Student: The target is the NLP/P60 family protein from Blattabacterium.

Target sequence: MFTPYRYGGKTKTGIDCSAFIKNVFASYKISLPRISYHQAKKGFFVPKEQIEKGDLLFFATGTSKKINHVGMVIHVSPNNIFFIHASTSNGVIISQLYQKYWNHRFIMARRILYSS

Starting minibinder: MMSEKEKQLKEMKEMLEKMPKEAKNIKEILKALYNLYKKYVEEGKDDETIESVYLAVKFIVELYAKNN

Predicted structure:
Amino acid sequence: MFTPYRYGGKTKTGIDCSAFIKNVFASYKISLPRISYHQAKKGFFVPKEQIEKGDLLFFATGTSKKINHVGMVIHVSPNNIFFIHASTSNGVIISQLYQKYWNHRFIMARRILYSS
Amino acid sequence: MMSEKEKQLKEMKEMLEKMPKEAKNIKEILKALYNLYKKYVEEGKDDETIESVYLAVKFIVELYAKNN
Repeated sequence: MFTPYRYGGKTKTGIDCSAFIKNVFASYKISLPRISYHQAKKGFFVPKEQIEKGDLLFFATGTSKKINHVGMVIHVSPNNIFFIHASTSNGVIISQLYQKYWNHRFIMARRILYSS
Repeated sequence: MMSEKEKQLKEMKEMLEKMPKEAKNIKEILKALYNLYKKYVEEGKDDETIESVYLAVKFIVELYAKNN
């Protein structure tokens, strides 16, 4: 069951992407900023070819290149990179970086988990 | 005899039940993933997509254990 966070006054429909990531990392005792754009400045840059489990993926889903979405890599396969993320309409889901929609909107990856 | 998907569901439920009570945010995430797994099976998603949910649960539990 997906609860209890609100986004923009919505209930039960989900939490926003950066709140989800902040909550995940808080459980690992790592404090992240609330806003995805600020989260994108933490840790260090990871080239797309070096993405590993635990890395954060940042996207621009609007009409500009401004980062407004974030997910966390959970599995890397030869043909794709799977990431967990939350959206207000779909809740917590898993998506693939190399699917056309996400690949076109990908901005960069960051690594924060040094010892994992 | 249990199918692979039934085995993975059982494992995810056990991992959720073993989480400490104070790990409420993680427990909520694991519950959401458990339900997502069932939804993806019901929707007929491909096996790799369904398994990625199981791998997400395992990874999140592992990360929690390493840092707590």

Tutor: Every structure and outcome here comes from computation, not from an assay.

Student: In the first step, does the binder gain or lose affinity with Val53Arg and Ile60Leu?

Tutor: It loses a great deal of predicted affinity. Both mutations sit in helix 3. Leu60 keeps the backbone hydrogen bond to target Tyr28, while Arg53 inherits valine's place against target Ile94, plausibly a poor home for a charge. Binder Glu48 also loses its hydrogen bond to target Ser77.

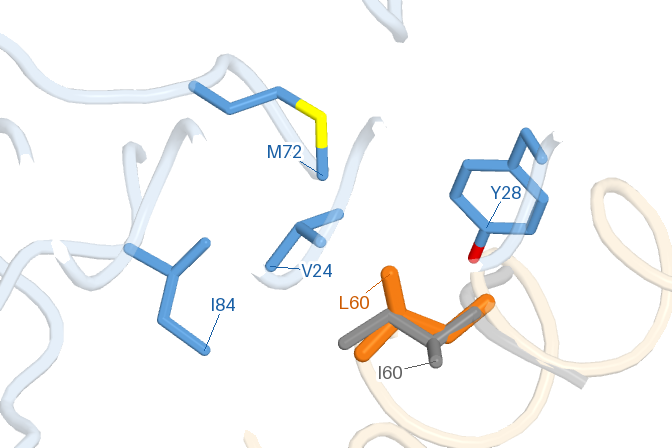
Ile60Leu is shown with the old side chain gray, the new one orange, and target Val24, Tyr28, Met72 and Ile84 blue. Throughout, dashed lines are the polar contacts of just the one model drawn; the text counts only contacts that most of the models share.

Student: Does Lys66Glu affect binding?

Tutor: It doesn't appear to in the prediction. Lys66, in helix 3, only grazes target Ser115 and Ser116, and glutamate finds no lasting partner, which may explain why reversing the charge matters so little.

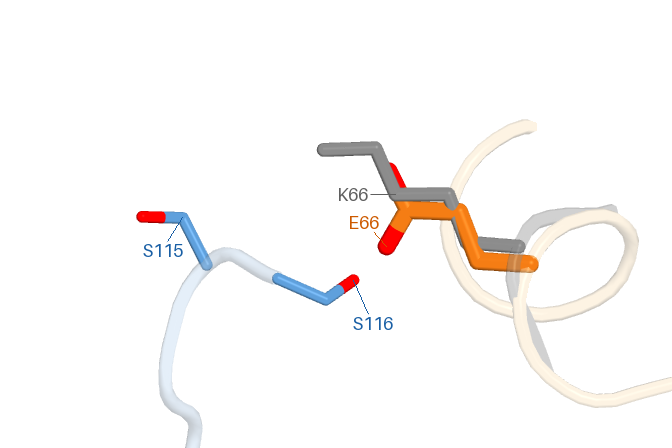
Lys66Glu is shown with target Ser115 and Ser116.

Student: Sort Ile29Leu, Leu30Ala, Leu33Phe and Ser52Ala, together, into stronger binder, weaker binder or no change.

Tutor: Weaker binder, as modelled. In helix 2, Leu29 and Phe33 still meet target Phe20 and Ile84 respectively, and both add Val92, while position 30 stays off the interface. Ala52 keeps serine's contact with target Phe82. However, binder Leu63 leaves target Leu113, and binder Asn68 loses its hydrogen bond to the backbone of target Ser27. Repacking helix 2 may disturb the end of helix 3.

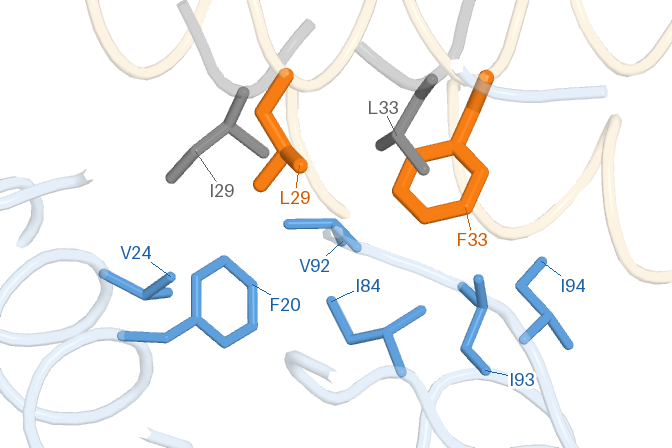
Leu33Phe and Ile29Leu appear with target Phe20, Ile84 and Val92.

Student: Does Ile29Lys raise, lower or preserve binding?

Tutor: It lowers predicted binding sharply. Isoleucine rests against target Phe20, but lysine holds no stable contact, and the binder docks differently. That hydrophobic patch probably accommodates a charge poorly.

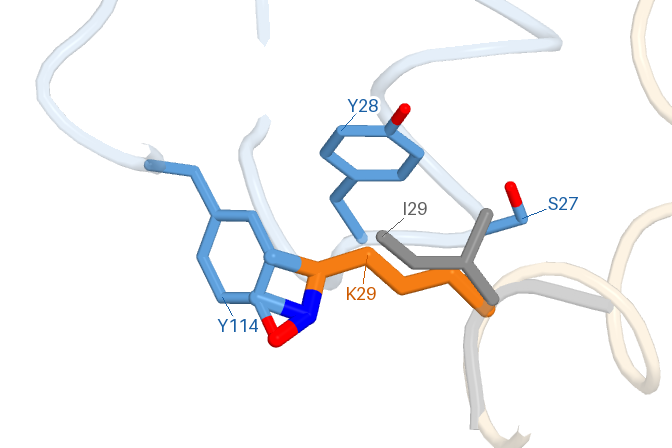
Ile29Lys is shown with the old binder laid onto the new pose, alongside target Ser27, Tyr28 and Tyr114.

Student: How would binding shift with Glu28Asp, Ala56Pro, Phe59Met and Leu63Ile?

Tutor: It is expected to weaken greatly, and no reliable arrangement emerges. In the reference, still the starting design, binder Glu28 has no steady partner, but Ala56 meets target Ile74, Phe59 covers target Lys53, Gly54, Met72 and Ile74, and Leu63 touches target Tyr28 and Leu113. A proline in the middle of helix 3 could distort this whole face, though its effect isn't isolated.

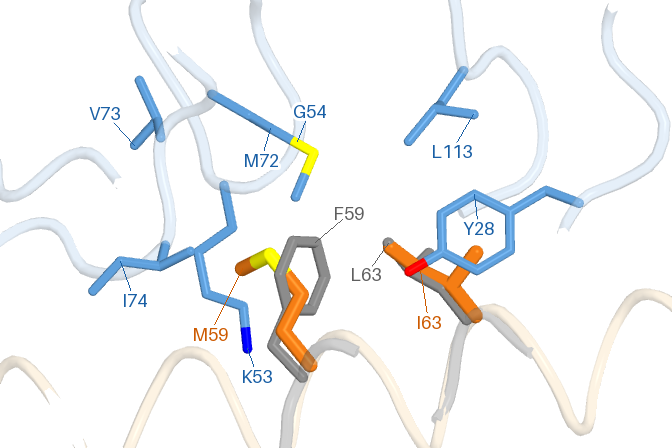
Phe59Met and Leu63Ile are laid onto the earlier design's pose, with target Tyr28, Met72, Ile74 and Leu113.

Student: Is affinity gained or lost with Ile26Met, Ala56Val, Tyr64Leu and Asn68His?

Tutor: Much of the predicted affinity is lost, and the binder again cannot be placed with confidence. Originally, binder Ile26 and Asn68 engage target Ser27, and Tyr64 leans on target Tyr28. Valine may be too bulky where Ala56 meets target Ile74, but any of the four could be responsible.

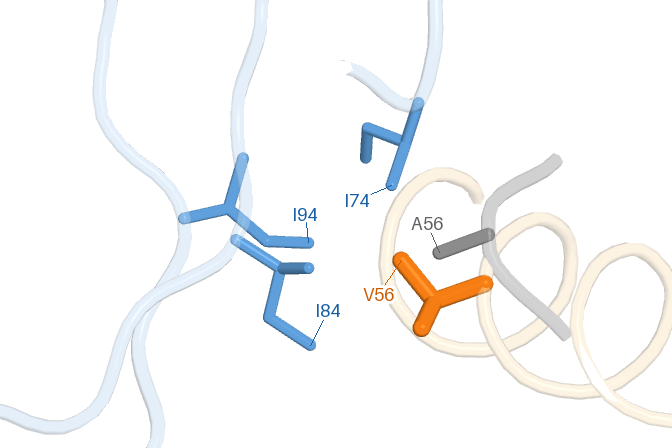
Ala56Val appears with target Ile74, Ile84 and Ile94.

Student: Tell me whether Phe59Trp with Leu63Phe affects binding.

Tutor: It seems to: modelled binding weakens greatly. Trp59 retains target Lys53, Gly54 and Met72 but loses Ile74, while Phe63 reaches only leucine's old partners, target Tyr28 and Leu113. Shape apparently matters more here than hydrophobic bulk.

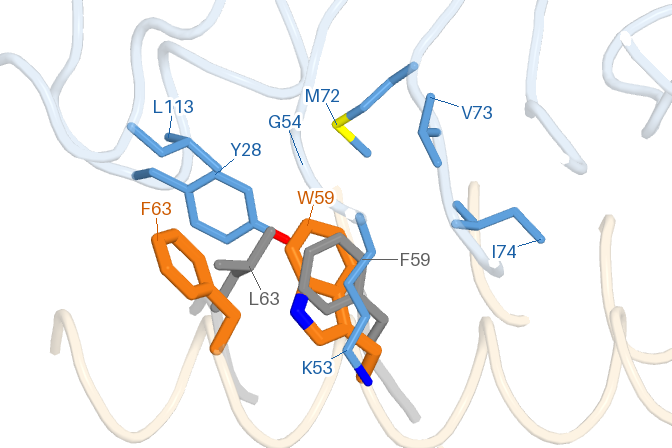
Phe59Trp and Leu63Phe are shown with target Tyr28, Met72, Ile74 and Leu113.

Student: Is Ser52Arg with Tyr64Asn stronger, weaker or unchanged?

Tutor: A far weaker binder is predicted. Arg52 stays against target Phe82 but may crowd binder Glu48, which loses both that ring and its bond to target Ser77. Further along helix 3, Asn64 gives up tyrosine's packing against target Tyr28 and merely brushes Ser27. Either change could be costly.

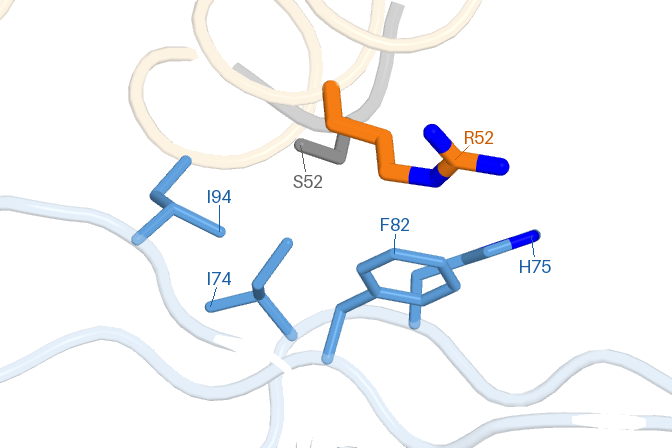
Ser52Arg appears with target Ile74, His75, Phe82 and Ile94.

Student: Indicate whether Ile60Leu with Asn67Ser raises, lowers or preserves binding.

Tutor: It raises predicted binding, and this becomes the reference. Position 60 keeps its backbone hydrogen bond to target Tyr28, and position 67 still lies against that residue, so the contacts don't explain the gain. Leucine's acceptability here does suggest that Val53Arg drives the loss in the first step.

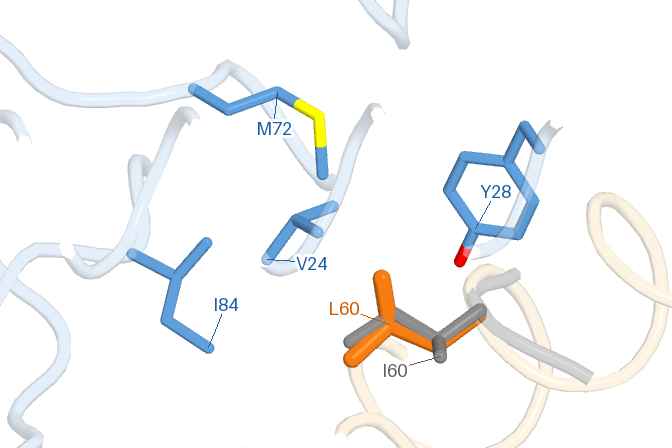
Ile60Leu is shown with target Val24, Tyr28, Met72 and Ile84.

Student: How would binding shift if the binder took on Ser67Tyr?

Tutor: It is predicted to strengthen, and Tyr67 is carried forward. Near the end of helix 3, serine touches only target Tyr28, whereas tyrosine also reaches Leu113. The ring probably covers hydrophobic surface that serine leaves exposed.

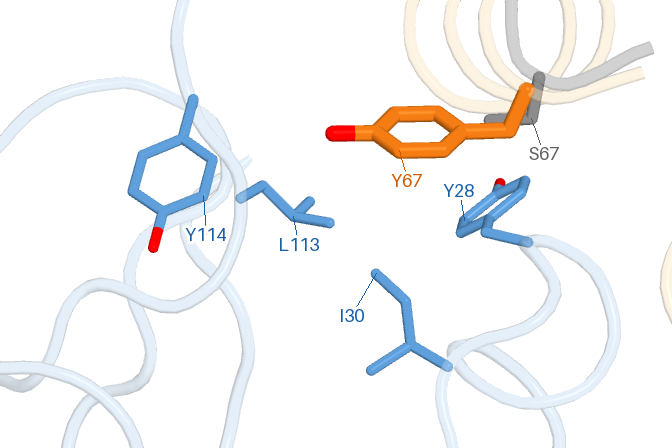
Ser67Tyr appears with target Tyr28, Ile30, Leu113 and Tyr114.

Student: Against that reference, does Ile29Thr with Tyr40Arg gain or lose affinity?

Tutor: It loses heavily in predicted affinity. Thr29 still meets target Phe20, with less hydrophobic surface to offer. Further along helix 2, Tyr40's glancing contact with target Ile94 becomes an equally faint one between Arg40 and target Met1. Binder Ile26 also slips from target Tyr28 to Val24, and binder Phe59 loses target Met72.

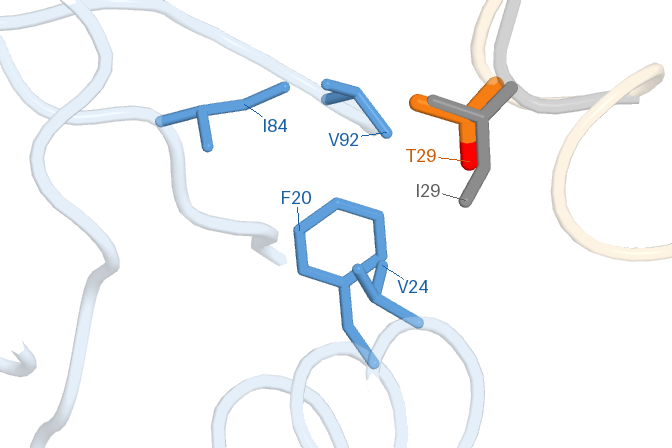
Ile29Thr is shown with target Phe20, Val24, Ile84 and Val92.

Student: Do Ile29Thr and Tyr40Arg affect binding when joined by Asp47Pro and Val57Ala?

Tutor: They seem to: computed binding improves, and all four enter the reference. Thr29 stays on target Phe20, and Arg40 now hydrogen bonds to the backbone of target Ile94. Binder Ala32, Leu33 and Leu36 pick up target Val92, Ile94 and Ile93 respectively, although binder Val53 loses Ile94.

Positions 47 and 57 have no steady target contact before or after, yet this pair reverses the previous outcome. Perhaps proline suits the beginning of helix 3, or the smaller alanine lets helix 2 settle against the target strand. Their contributions can't be separated.

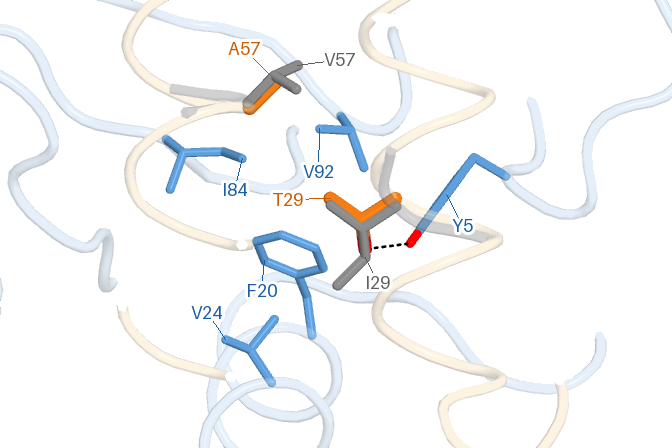
Ile29Thr and Val57Ala appear with target Phe20, Val24, Ile84 and Val92.

Student: Which bin fits Glu28Ser with Tyr67Phe: stronger, weaker or no change?

Tutor: No change is predicted, so the reference stays. Binder position 28 remains off the interface, and Phe67 keeps tyrosine's contacts with target Tyr28, Ile30 and Leu113. The hydroxyl looks dispensable.

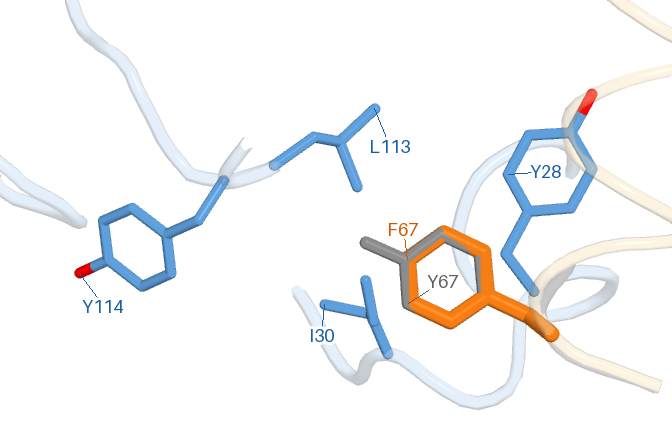
Tyr67Phe is shown with target Tyr28, Ile30 and Leu113.

Student: Do Asn25Thr, Leu36Phe, Arg40Trp and Tyr67Ile raise, lower or preserve binding?

Tutor: They lower modelled binding greatly. Thr25 adds target Phe20 and Val24 to its Asn23 contact, and Phe36 adds target Val92 to Ile93. But Trp40 replaces the hydrogen bond to target Ile94 with simple packing, and Ile67 keeps target Tyr28 while losing Ile30 and Leu113. Those losses may outweigh the additions, though no single mutation can be blamed.

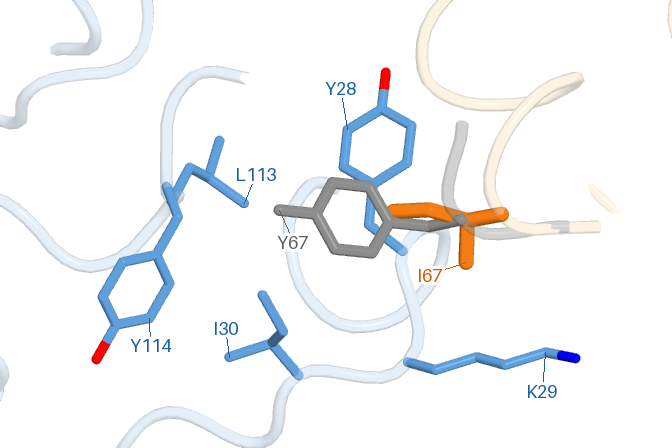
Tyr67Ile appears with target Tyr28, Ile30 and Leu113.

Student: How would binding shift with Ile26Leu, Glu28Asp, Asn35Thr and Glu62Gln?

Tutor: It would probably not shift, by the prediction. Leu26 sits more loosely than isoleucine on target Ser27 and Tyr28, and Gln62 drops a marginal contact with target Lys53. Binder positions 28 and 35 have no steady partner either way, so little seems to be at stake.

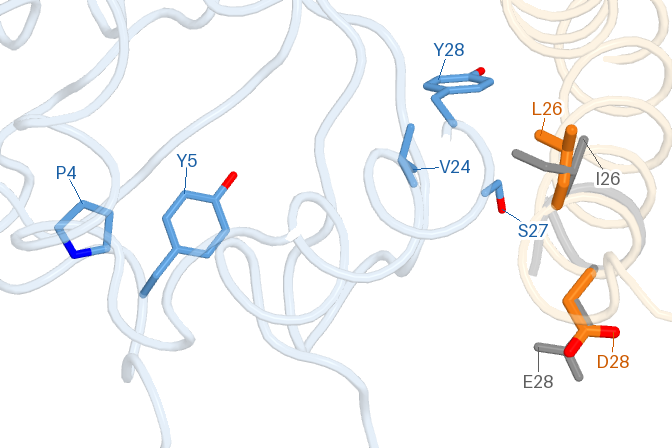
Ile26Leu and Glu28Asp are shown with target Tyr5, Val24, Ser27 and Tyr28.

Student: Does the variant with Asn25Ser and Ile26Gly gain or lose affinity?

Tutor: It suffers a large predicted loss. Ser25 keeps touching target Asn23 and adds a hydrogen bond to its backbone, but Gly26 loses target Tyr28 and hardly reaches Ser27. Glycine removes a packing side chain and may also loosen helix 2.

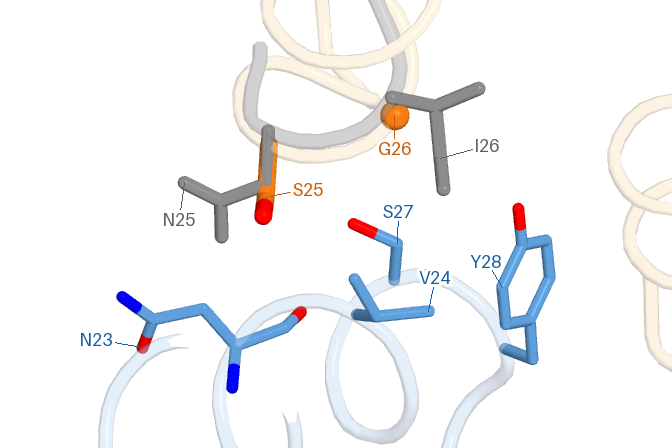
Asn25Ser and Ile26Gly appear with target Asn23, Ser27 and Tyr28.

Student: Tell me whether Thr29Phe affects binding.

Tutor: It seems to: predicted binding weakens. Phenylalanine keeps threonine's contact with target Phe20 and adds Asn23 and Val24, so the contacts alone don't explain it. The ring may be too large for helix 2 to sit comfortably.

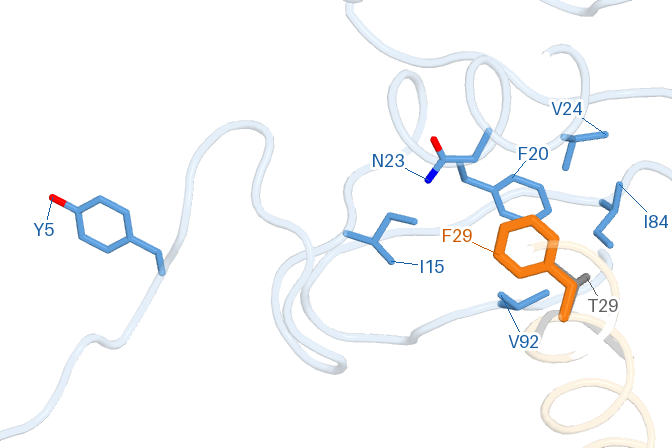
Thr29Phe is shown with target Phe20, Asn23 and Val24.

Student: Sort Glu28Ala into stronger, weaker or no change.

Tutor: No change in computed binding, and it isn't kept. Neither side chain at this helix 2 position holds onto the target. Binder Glu48 gains a hydrogen bond to target Asn80, without evident benefit.

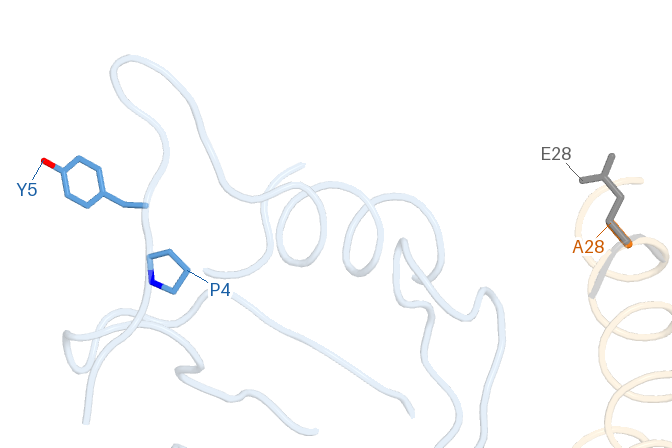
Glu28Ala appears with target Pro4 and Tyr5.

Student: Which design is best overall?

Tutor: The one carrying Ile29Thr, Tyr40Arg, Asp47Pro, Val57Ala, Ile60Leu and Asn67Tyr. It is predicted to bind far better than the start, with a confidently modelled interface.

Final sequence: MMSEKEKQLKEMKEMLEKMPKEAKNIKETLKALYNLYKKRVEEGKDPETIESVYLAAKFLVELYAKYN

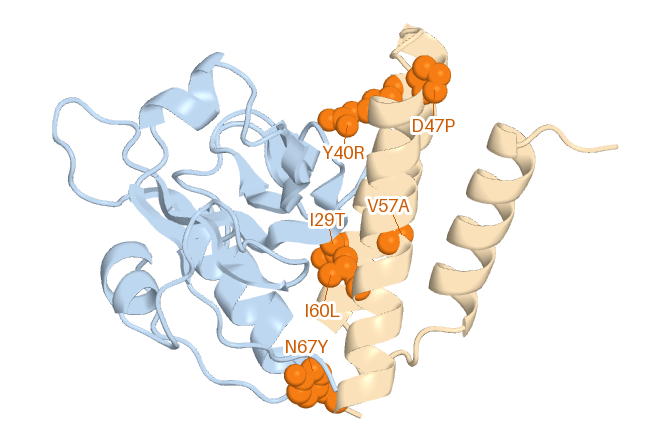
The final complex shows the target in pale blue and the binder in pale orange, with side chains that differ from the start as orange spheres.

Student: What does this target want from a binder?

Tutor: The predictions favor two helices with closely fitted, mostly hydrophobic faces. On helix 2, they favor isoleucine or leucine at 26 against target Ser27 and Tyr28, and a modest, uncharged residue at 29 against target Phe20. Binder Ala32, Leu33 and Leu36 line the target strand from Val92 to Ile94, with Arg40 bonding to its backbone. The Thr29 and Arg40 pair is favored only alongside Pro47 and Ala57.

On helix 3, the favored design has Glu48 bonding to target Ser77, small residues at 52 and 56 against target Phe82 and Ile74, and Phe59 across target Met72 and Ile74. Binder Leu60, Leu63 and Tyr64 gather around target Tyr28, and an aromatic ring at 67 extends to target Ile30 and Leu113.

Binder positions 28, 35, 62 and 66 appear tolerant. The predictions disfavor lysine or phenylalanine at 29. Less certainly, since these mutations come in combinations, they disfavor arginine at 52 or 53, glycine at 26, proline or valine at 56, and extra bulk at 59 and 63.